The starting design was a 115-residue nanobody that sat against a mostly helical face of the tellurite resistance protein TerB from Sphingomonadales, leaning chiefly on CDR2.

Target sequence: MAEPEYERILSQLKLALLSDCACKDVLSDAEKEARDAGLSGADIDAALGERSFDVRTAAILDLGCAIRNDDSAALDSAMRRALALGLTAEELDFFTGFVLEFRGLTRL

Starting nanobody: QLQLVESGGGLVQAGGSMRLSCAASRNINLYRVGWHRQAPGKQRELVAKILRDLAIYADSVKGRFTISRDNTKNTVYLQMNSLKVEDTAVYYCAAIRGSGSEIYWGQGTQVTVSS

Computed backbone of the complex, before any changes:
């Protein structure tokens, strides 16, 4: 997966992970980062709703949100879907690692 | 909160096998659990990790080590086959989950591989 594609996916994942907080400054920074990565307003709105127009990205957002929420059933479902869409074990490890490192935004 | 206790280490000849266990004080099905090792004079390094059914291995152990878990016993295993002298280290179990920021570590178990 090319670095610009990773940047766009990570920008959407950040927005989805932040969608449940009232962190105006952090959210504003994440939205600016997403625009800089080339995301449209529609892409940003979808990500804030924990969705994406791209099916592989949507599976990654579901995975990240399931981890954030400690939701066992959602995690199993998201992992199965991601594998069925052709995401590799290494790609899933990268995104799960990102969510776990980003977890500071889910505390407080 | 979460306590991890490693066991199963000891002395083994090169080419031999050993299974390490990491027993958790509570349910770990939402945790990413990993085995790390630290040889004398070296930095601690990841050996293997598991989240649900997703297992990832360091290149140095691929094909020789297998990580698995038994959720009914709150235990994660590291099956180590074809052991080499360079596998000699203290092996640590670690766990983390998405709703927390703290990594929980066990106290470690010594594995010594003799030639």
């Amino acid at each position: 997966m090319a670095e610009p594609e990773y940047e766009r996916i990570l920008s959407q994942l950040k927005l989805a992970l932040l969608s449940d907080c009232a962190c105006k400054d952090v959210l504003s920074d994440a939205e600016k980062e997403a625009r800089d990565a080339g995301l449209s307003g529609a892409d940003i709105d979808a990500a804030l709703g924990e969705r994406s127009f791209d099916v592989r990205t949507a599976a990654i957002l579901d995975l990240g949100c399931a981890i954030r929420n400690d939701d066992s059933a959602a995690l199993d479902s998201a992992m199965r879907r991601a594998l069925a869409l052709g995401l590799t074990a290494e790609e899933l490890d990268f995104f799960t690692g990102f969510v776990l490192e980003f977890r500071g935004l889910t505390r407080l | 909160q979460l306590q991890l206790v490693e066991s199963g280490g000891g002395l083994v000849q090169a080419g031999g096998s050993m299974r390490l266990s990491c027993a958790a004080s509570r349910n770990i099905n939402l945790y990413r659990v990993g085995w790390h090792r630290q040889a004398p004079g070296k930095q601690r390094e990841l050996v293997a990790k598991i989240l649900r059914d997703l297992a990832i291995y360091a290149d140095s152990v691929k094909g020789r080590f297998t990580i698995s878990r038994d959720n009914t016993k709150n235990t994660v295993y590291l099956q180590m086959n074809s052991l080499k002298v360079e596998d000699t280290a203290v092996y640590y179990c670690a766990a983390i989950r998405g709703s927390g920021s703290e990594i929980y570590w066990g106290q470690g178990t010594q594995v010594t591989v003799s030639s």

All structures here, and all gains, losses and ties in binding, were computed rather than measured. Numbering is sequential along each chain, with no antibody scheme, and residues are the binder's unless assigned to the target.

In CDR2, Leu51, Leu54 and Ile56 covered a patch around target Met79, Ala89, Leu92 and Thr96, while Lys49 and Arg52 formed salt bridges with target Asp93 and Asp76, respectively. In CDR1, Leu30 rested on target Asp70 and Ser72, and Arg32 reached target Asp93 and Leu100. Arg97 and Ser99 of CDR3 met target Asp70. Each variant was compared with the best design up to that point, the parent sequence.

The first variant, G98M/G100W/S101Q, altered CDR3, where the two glycines only grazed the target and Ser101 had no lasting contact. With it in place, the target was predicted to be engaged about as well as by the parent sequence, which was retained. Met98 lay against target Ile67 and Leu100, and Gln101 hydrogen-bonded to the backbone of target Gly104. Arg32 left target Leu100, perhaps offsetting those gains.

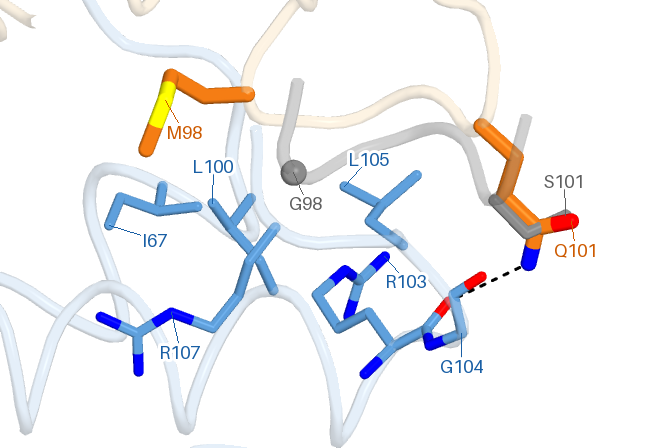
G98M and S101Q near target Ile67, Leu100, Gly104 and Leu105, with old side chains gray, new ones orange and target residues blue. Throughout, dashed lines are the polar contacts of just the one model drawn; some don't hold up in repeat predictions, and the text doesn't count them.

R52A trimmed an arginine that lay across target Leu75 and Met79 and paired with target Asp76. Predicted binding improved greatly, and this became the parent sequence. Ala52 kept the contact with target Met79, and Leu30 picked up target Asp71. Fitting a long, charged side chain against that hydrophobic surface may have cost more than the salt bridge repaid.

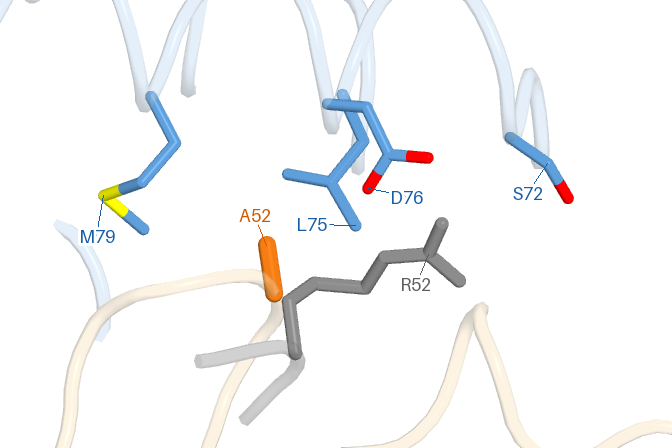
R52A beside target Leu75, Asp76 and Met79.

D53G/I56L/G98Y changed Ile56, seated on target Ala89 and Asp93, and two residues in light contact: Asp53 near target Met79 and Arg80, and Gly98 near target Ile67 and Leu100. Modelled affinity fell steeply. No reliable binding geometry emerged, so the cause is uncertain; a looser CDR2, altered branching at 56 or a crowded tyrosine could each have contributed.

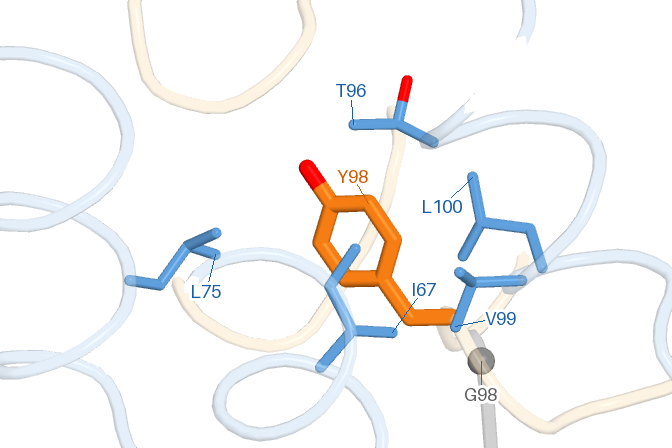
G98Y overlaid on the parent pose, near target Ile67, Leu75 and Leu100.

L54E/I96N replaced the leucine nestled among target Met79, Ala89 and Leu92 and an isoleucine that brushed target Leu100. In silico, the pair lowered affinity sharply, and the binder could not be placed with confidence. Burying a carboxylate in that nonpolar patch is a likely cost, though the two changes were not separated.

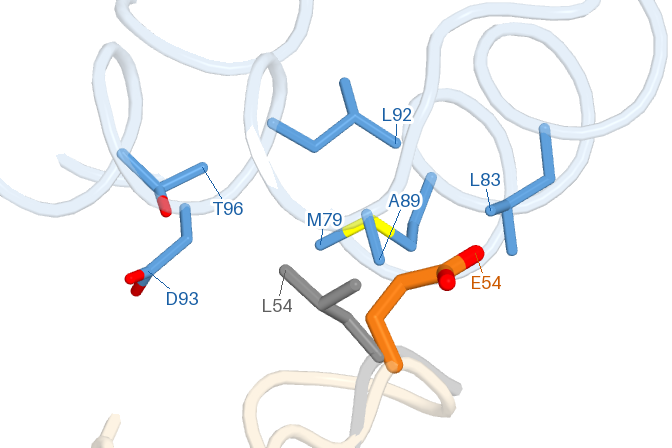
L54E overlaid on the parent pose, among target Met79, Ala89, Leu92 and Asp93.

A52F/S99F put rings in place of Ala52, on target Met79, and Ser99, hydrogen-bonded to target Asp70. The target was predicted to be engaged far less well than by the parent sequence. The binder shifted: Phe52 met target Ile67, Leu75 and Thr96, Phe99 reached target Phe94, Gly97 and Phe98, and Leu30 left its site around target Asp70. The original arrangement probably could not accommodate the added bulk.

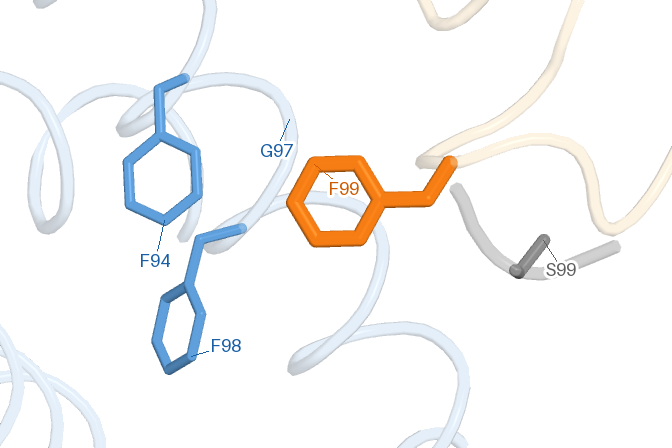
S99F by target Phe94, Gly97 and Phe98, with the old binder superposed on the new pose.

L54Q/S99D/S101R involved Leu54 in its nonpolar patch, Ser99 on target Asp70, and Ser101, which now touched target Arg103. The binding prediction was much weaker, with no dependable pose. Glutamine would suit the patch poorly, and Asp99 and Arg101 could each have faced a like charge.

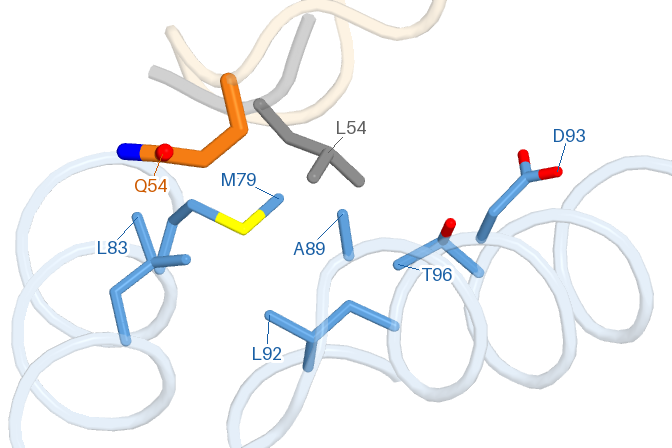
L54Q overlaid on the parent pose, facing target Met79, Ala89 and Leu92.

L30F/L54V/I96Y exchanged Leu30, on target Asp70 through Ser72, Leu54, in the same patch as before, and Ile96, at the edge of target Leu100. Computed affinity fell. Phe30 added target Leu75, Val54 kept the leucine's partners, and Tyr96 hydrogen-bonded to target Glu101. However, Leu51 came off target Met79 and Ser99 lost its bond to target Asp70, so the new contacts may have come at the expense of the existing fit.

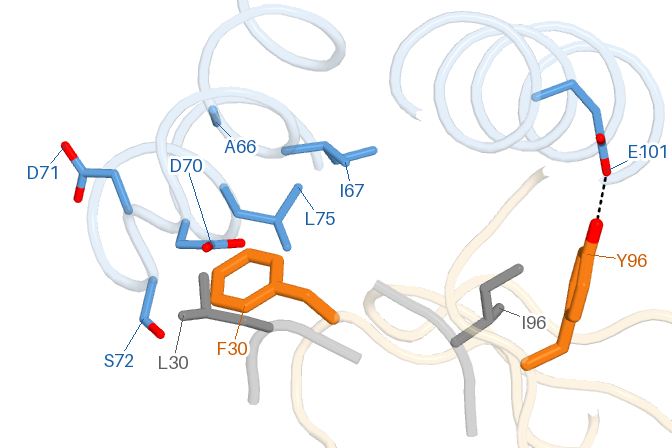
L30F and I96Y with target Asp70, Asp71, Ser72, Leu75 and Glu101.

L30Q/I56R/S101T changed the residues lying on target Asp70 through Ser72, on target Ala89 and Asp93, and on target Arg103, respectively. The combination was expected to lower affinity greatly. It gave no trustworthy complex, plausibly because two hydrophobic contact residues turned polar at once.

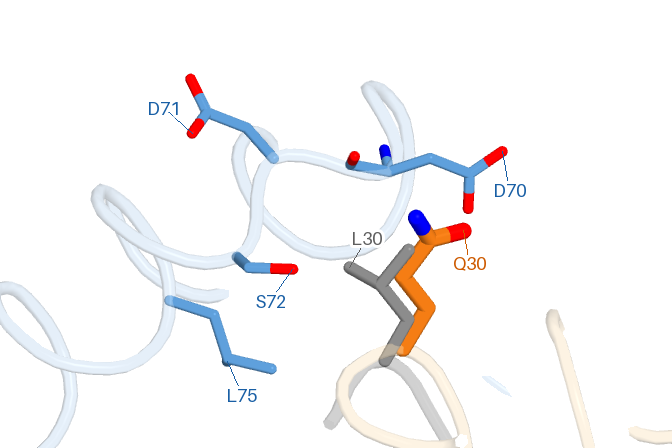
L30Q overlaid on the parent pose, beside target Asp70, Asp71 and Ser72.

N29D/A55T lay at the rim, where Asn29 skimmed target Ser72 and Leu75 and Ala55 had no regular partner. With these changes, the target was predicted to be engaged better, and both were carried forward. Asp29 kept the same light contacts, Thr55 just reached target Ala89, and Ser99 and Ser101 lost their holds on target Asp70 and Arg103. The contacts do not explain the gain.

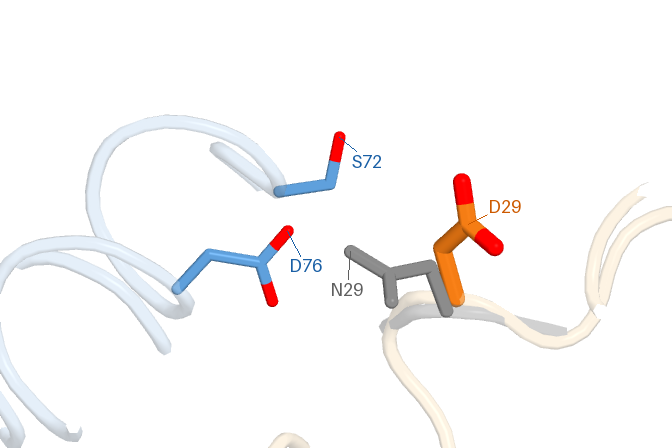
N29D near target Ser72 and Asp76.

D29Q/L54K/G100F altered that new aspartate, Leu54 on target Met79, Ala89 and Leu92, and Gly100, which grazed target Leu100. Predicted binding weakened severely, leaving no convincing pose. Lysine, like glutamate and glutamine before it, probably suited the patch under position 54 badly, although each came with other changes.

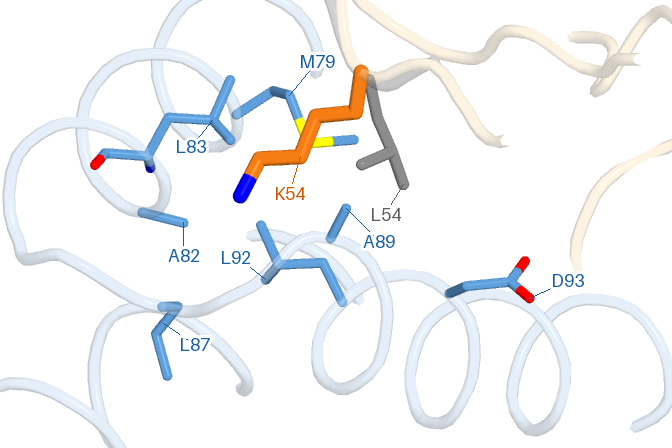
L54K overlaid on the parent pose, among target Met79, Leu83, Ala89 and Leu92.

R97Y replaced an arginine that by now only brushed target Asp70 and Leu100. Modelled affinity stayed about level, and the parent sequence kept Arg97. Tyr97 made only a glancing contact with target Asp70, suggesting that the position contributed little in this background.

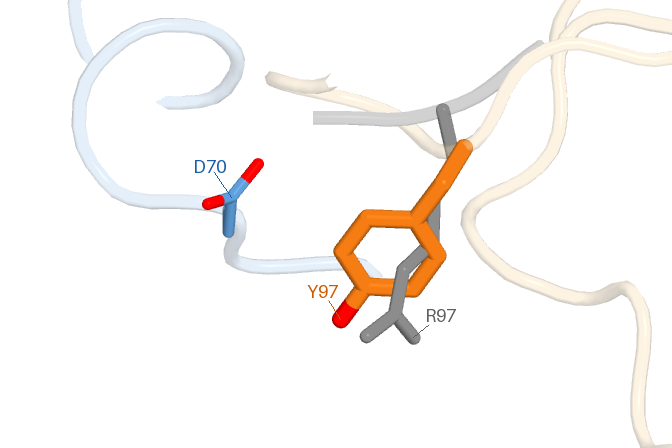
R97Y near target Asp70, with the old binder superposed on the new pose.

L51F/I96F/S101Q changed Leu51, on target Met79 and Thr96, Ile96, just within reach of target Leu100, and Ser101, now without a partner. In silico, it raised affinity, and it became the parent sequence. Phe51 spanned target Ile67, Leu75, Thr96 and Leu100, while Phe96 lay on target Leu100 and Glu101. Gln101 and Arg97 made hydrogen bonds involving backbone atoms to target Glu101 and Arg103, respectively. The rings probably covered the hydrophobic surface more fully, but no one change can take the credit.

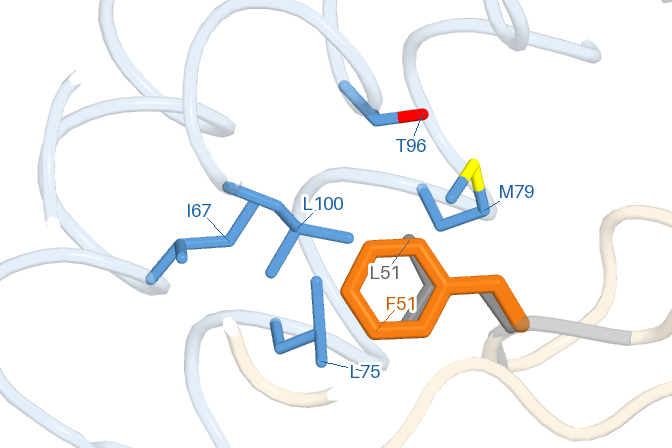
L51F among target Ile67, Leu75, Met79, Thr96 and Leu100.

L30V/R97N/S99D affected Leu30 on target Asp70 and Ser72, Arg97, now salt-bridged to target Asp70, and Ser99, loosely beside target Arg103. The target was predicted to be engaged far more weakly. The binder moved, none of the new residues held a contact, and Phe51 and Phe96 both left target Leu100. Losing both contacts with target Asp70 may have unseated it.

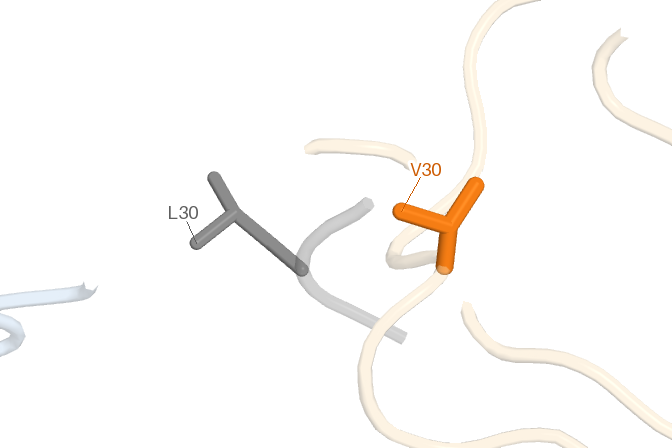
L30V with the old binder superposed on the new pose and no target residue near enough to draw.

R32W/F51L replaced Arg32, on target Leu100, and returned Phe51, which stretched from target Ile67 to Thr96, to leucine. The binding prediction weakened. Trp32 only skimmed target Asp93, Thr96 and Leu100, while Leu51 touched target Leu75, Met79 and Thr96 but missed target Ile67 and Leu100. That shorter reach may explain part of the loss.

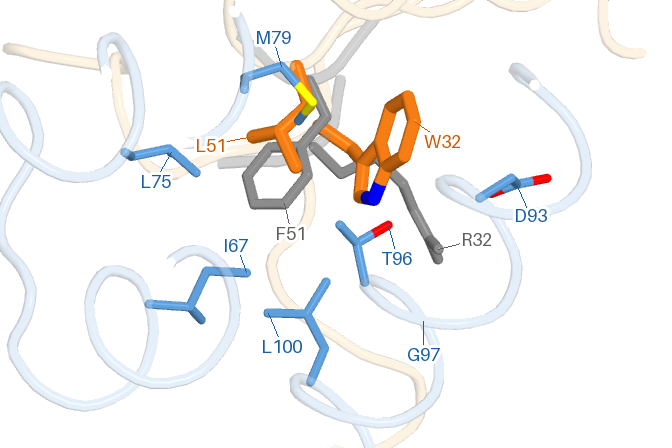
F51L and R32W with target Ile67, Leu75, Met79, Asp93, Thr96 and Leu100.

L30N/F51W/Q101R changed Leu30 on target Asp70 and Ser72, Phe51 in its hydrophobic site, and Gln101, bonded to the backbone of target Glu101. Computed affinity dropped sharply, and no pose was well defined. Tryptophan may have been too large or asparagine too polar, and Arg101 could also have played a part.

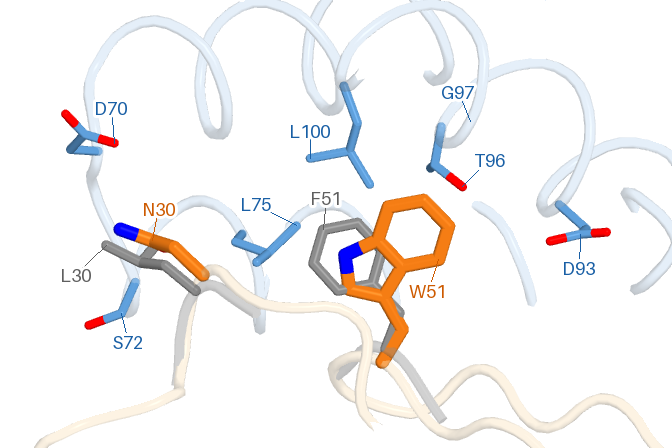
F51W and L30N overlaid on the parent pose, near target Asp70, Ser72, Leu75, Thr96 and Leu100.

F51D changed only the ring lying against target Ile67, Leu75, Thr96 and Leu100. It was expected to lower affinity drastically, and the binder found no reliable position. This isolates position 51 as sensitive, presumably because aspartate both removed the packing and brought a charge to a nonpolar surface.

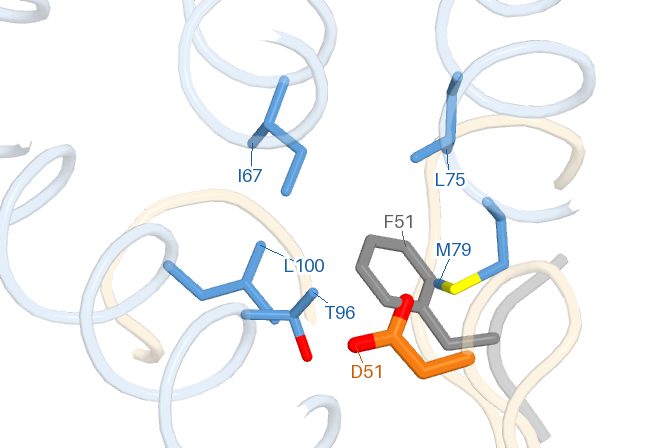
F51D overlaid on the parent pose, among target Ile67, Leu75, Thr96 and Leu100.

F51N/I56H replaced the same ring together with Ile56, on target Ala89 and Asp93. With this pair in place, predicted engagement was far poorer, again without a credible pose. That fits the idea that even a neutral polar residue is unsuitable at 51, though His56 may share the responsibility.

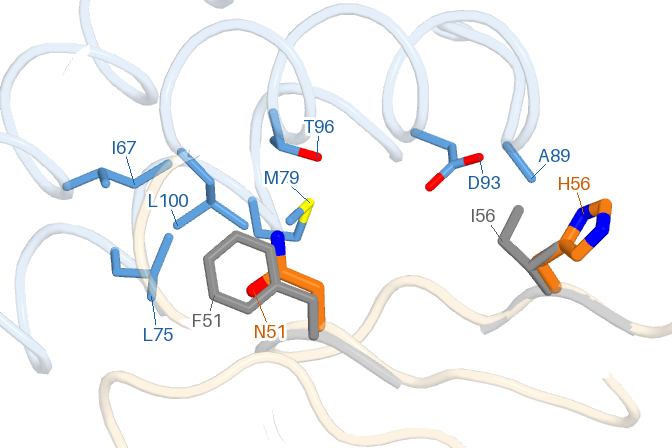
F51N and I56H overlaid on the parent pose, near target Leu75, Met79, Ala89, Asp93 and Thr96.

L54V/Q101A shortened Leu54, which now touched target Asp93 as well as its nonpolar patch, and Gln101, bonded to target Glu101. Predicted binding was much weakened. Val54 kept the patch but lost target Asp93, Ala101 had no stable partner, and Phe51 slipped off target Leu100. Several small losses may have added up, although they hardly account for so large a drop.

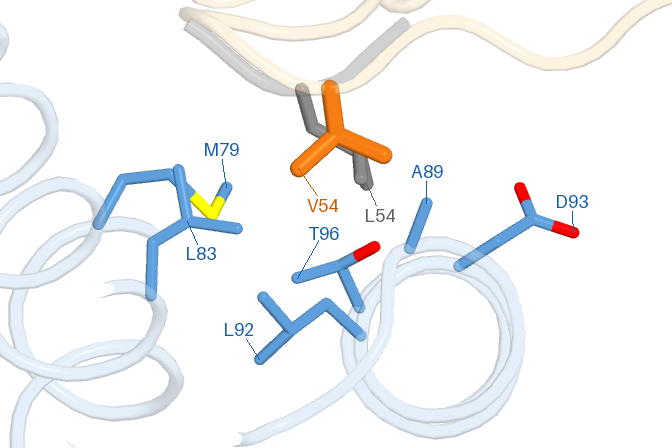
L54V among target Met79, Ala89, Leu92 and Asp93.

R32W/Q101S changed Arg32, resting on target Leu100, and the same glutamine. Modelled affinity fell relative to the parent sequence. Trp32 settled against target Asp93 and Leu100, but Ser101 held no contact, Phe51 lost target Leu100, and Gly98 lost a backbone hydrogen bond with target Gly104. The indole may have displaced its neighbours, or the shorter serine may have loosened CDR3.

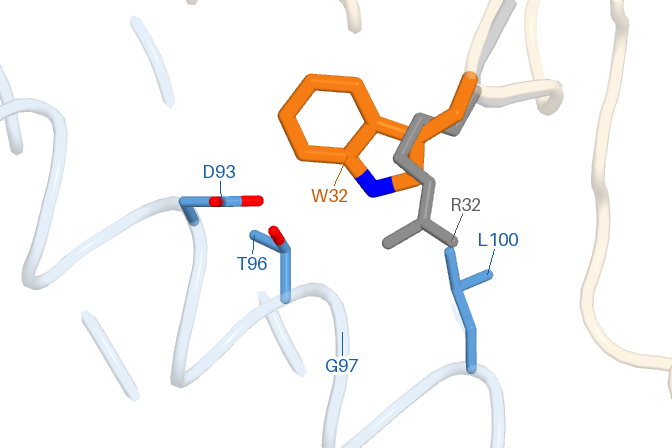
R32W beside target Asp93, Thr96, Gly97 and Leu100.

The best design overall carried N29D/L51F/R52A/A55T/I96F/S101Q. It was predicted to bind far better than the start, with a confidently modelled interface.

Final nanobody: QLQLVESGGGLVQAGGSMRLSCAASRNIDLYRVGWHRQAPGKQRELVAKIFADLTIYADSVKGRFTISRDNTKNTVYLQMNSLKVEDTAVYYCAAFRGSGQEIYWGQGTQVTVSS

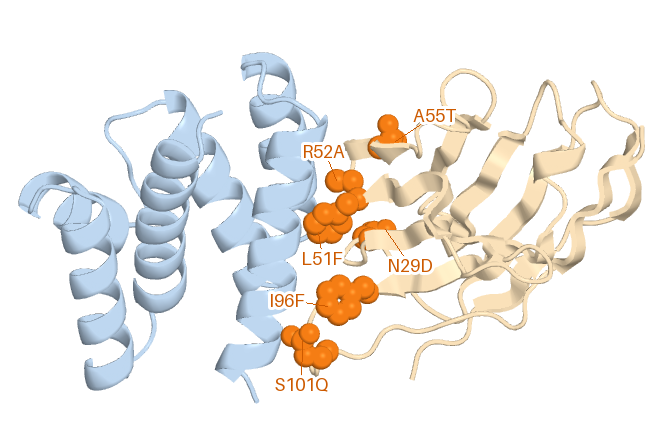
The whole final complex, with the target pale blue, the binder pale orange and side chains that differ from the start as orange spheres.

Against this target, the predictions favored a hydrophobic CDR2 with carefully sized side chains: phenylalanine at 51 across target Ile67, Leu75, Thr96 and Leu100, a small alanine at 52 against target Leu75 and Met79, leucine at 54 on target Met79, Ala89 and Leu92, and isoleucine at 56 beside it. Single changes support the preferences at 51 and 52, while the others rest on combinations. Around that core, the favored design had Leu30 on target Asp70 and Ser72, Arg32 and Phe96 on target Leu100, Gln101 reaching the target backbone, and Lys49, never varied, paired with target Asp93. Asp29 and Thr55 helped as a pair, for no evident reason. The predictions disfavored variants with polar or charged residues at 30, 51, 54 or 56, bulk at 52, tryptophan at 32 or 51, or valine at 30 or 54, as well as those that shortened Gln101.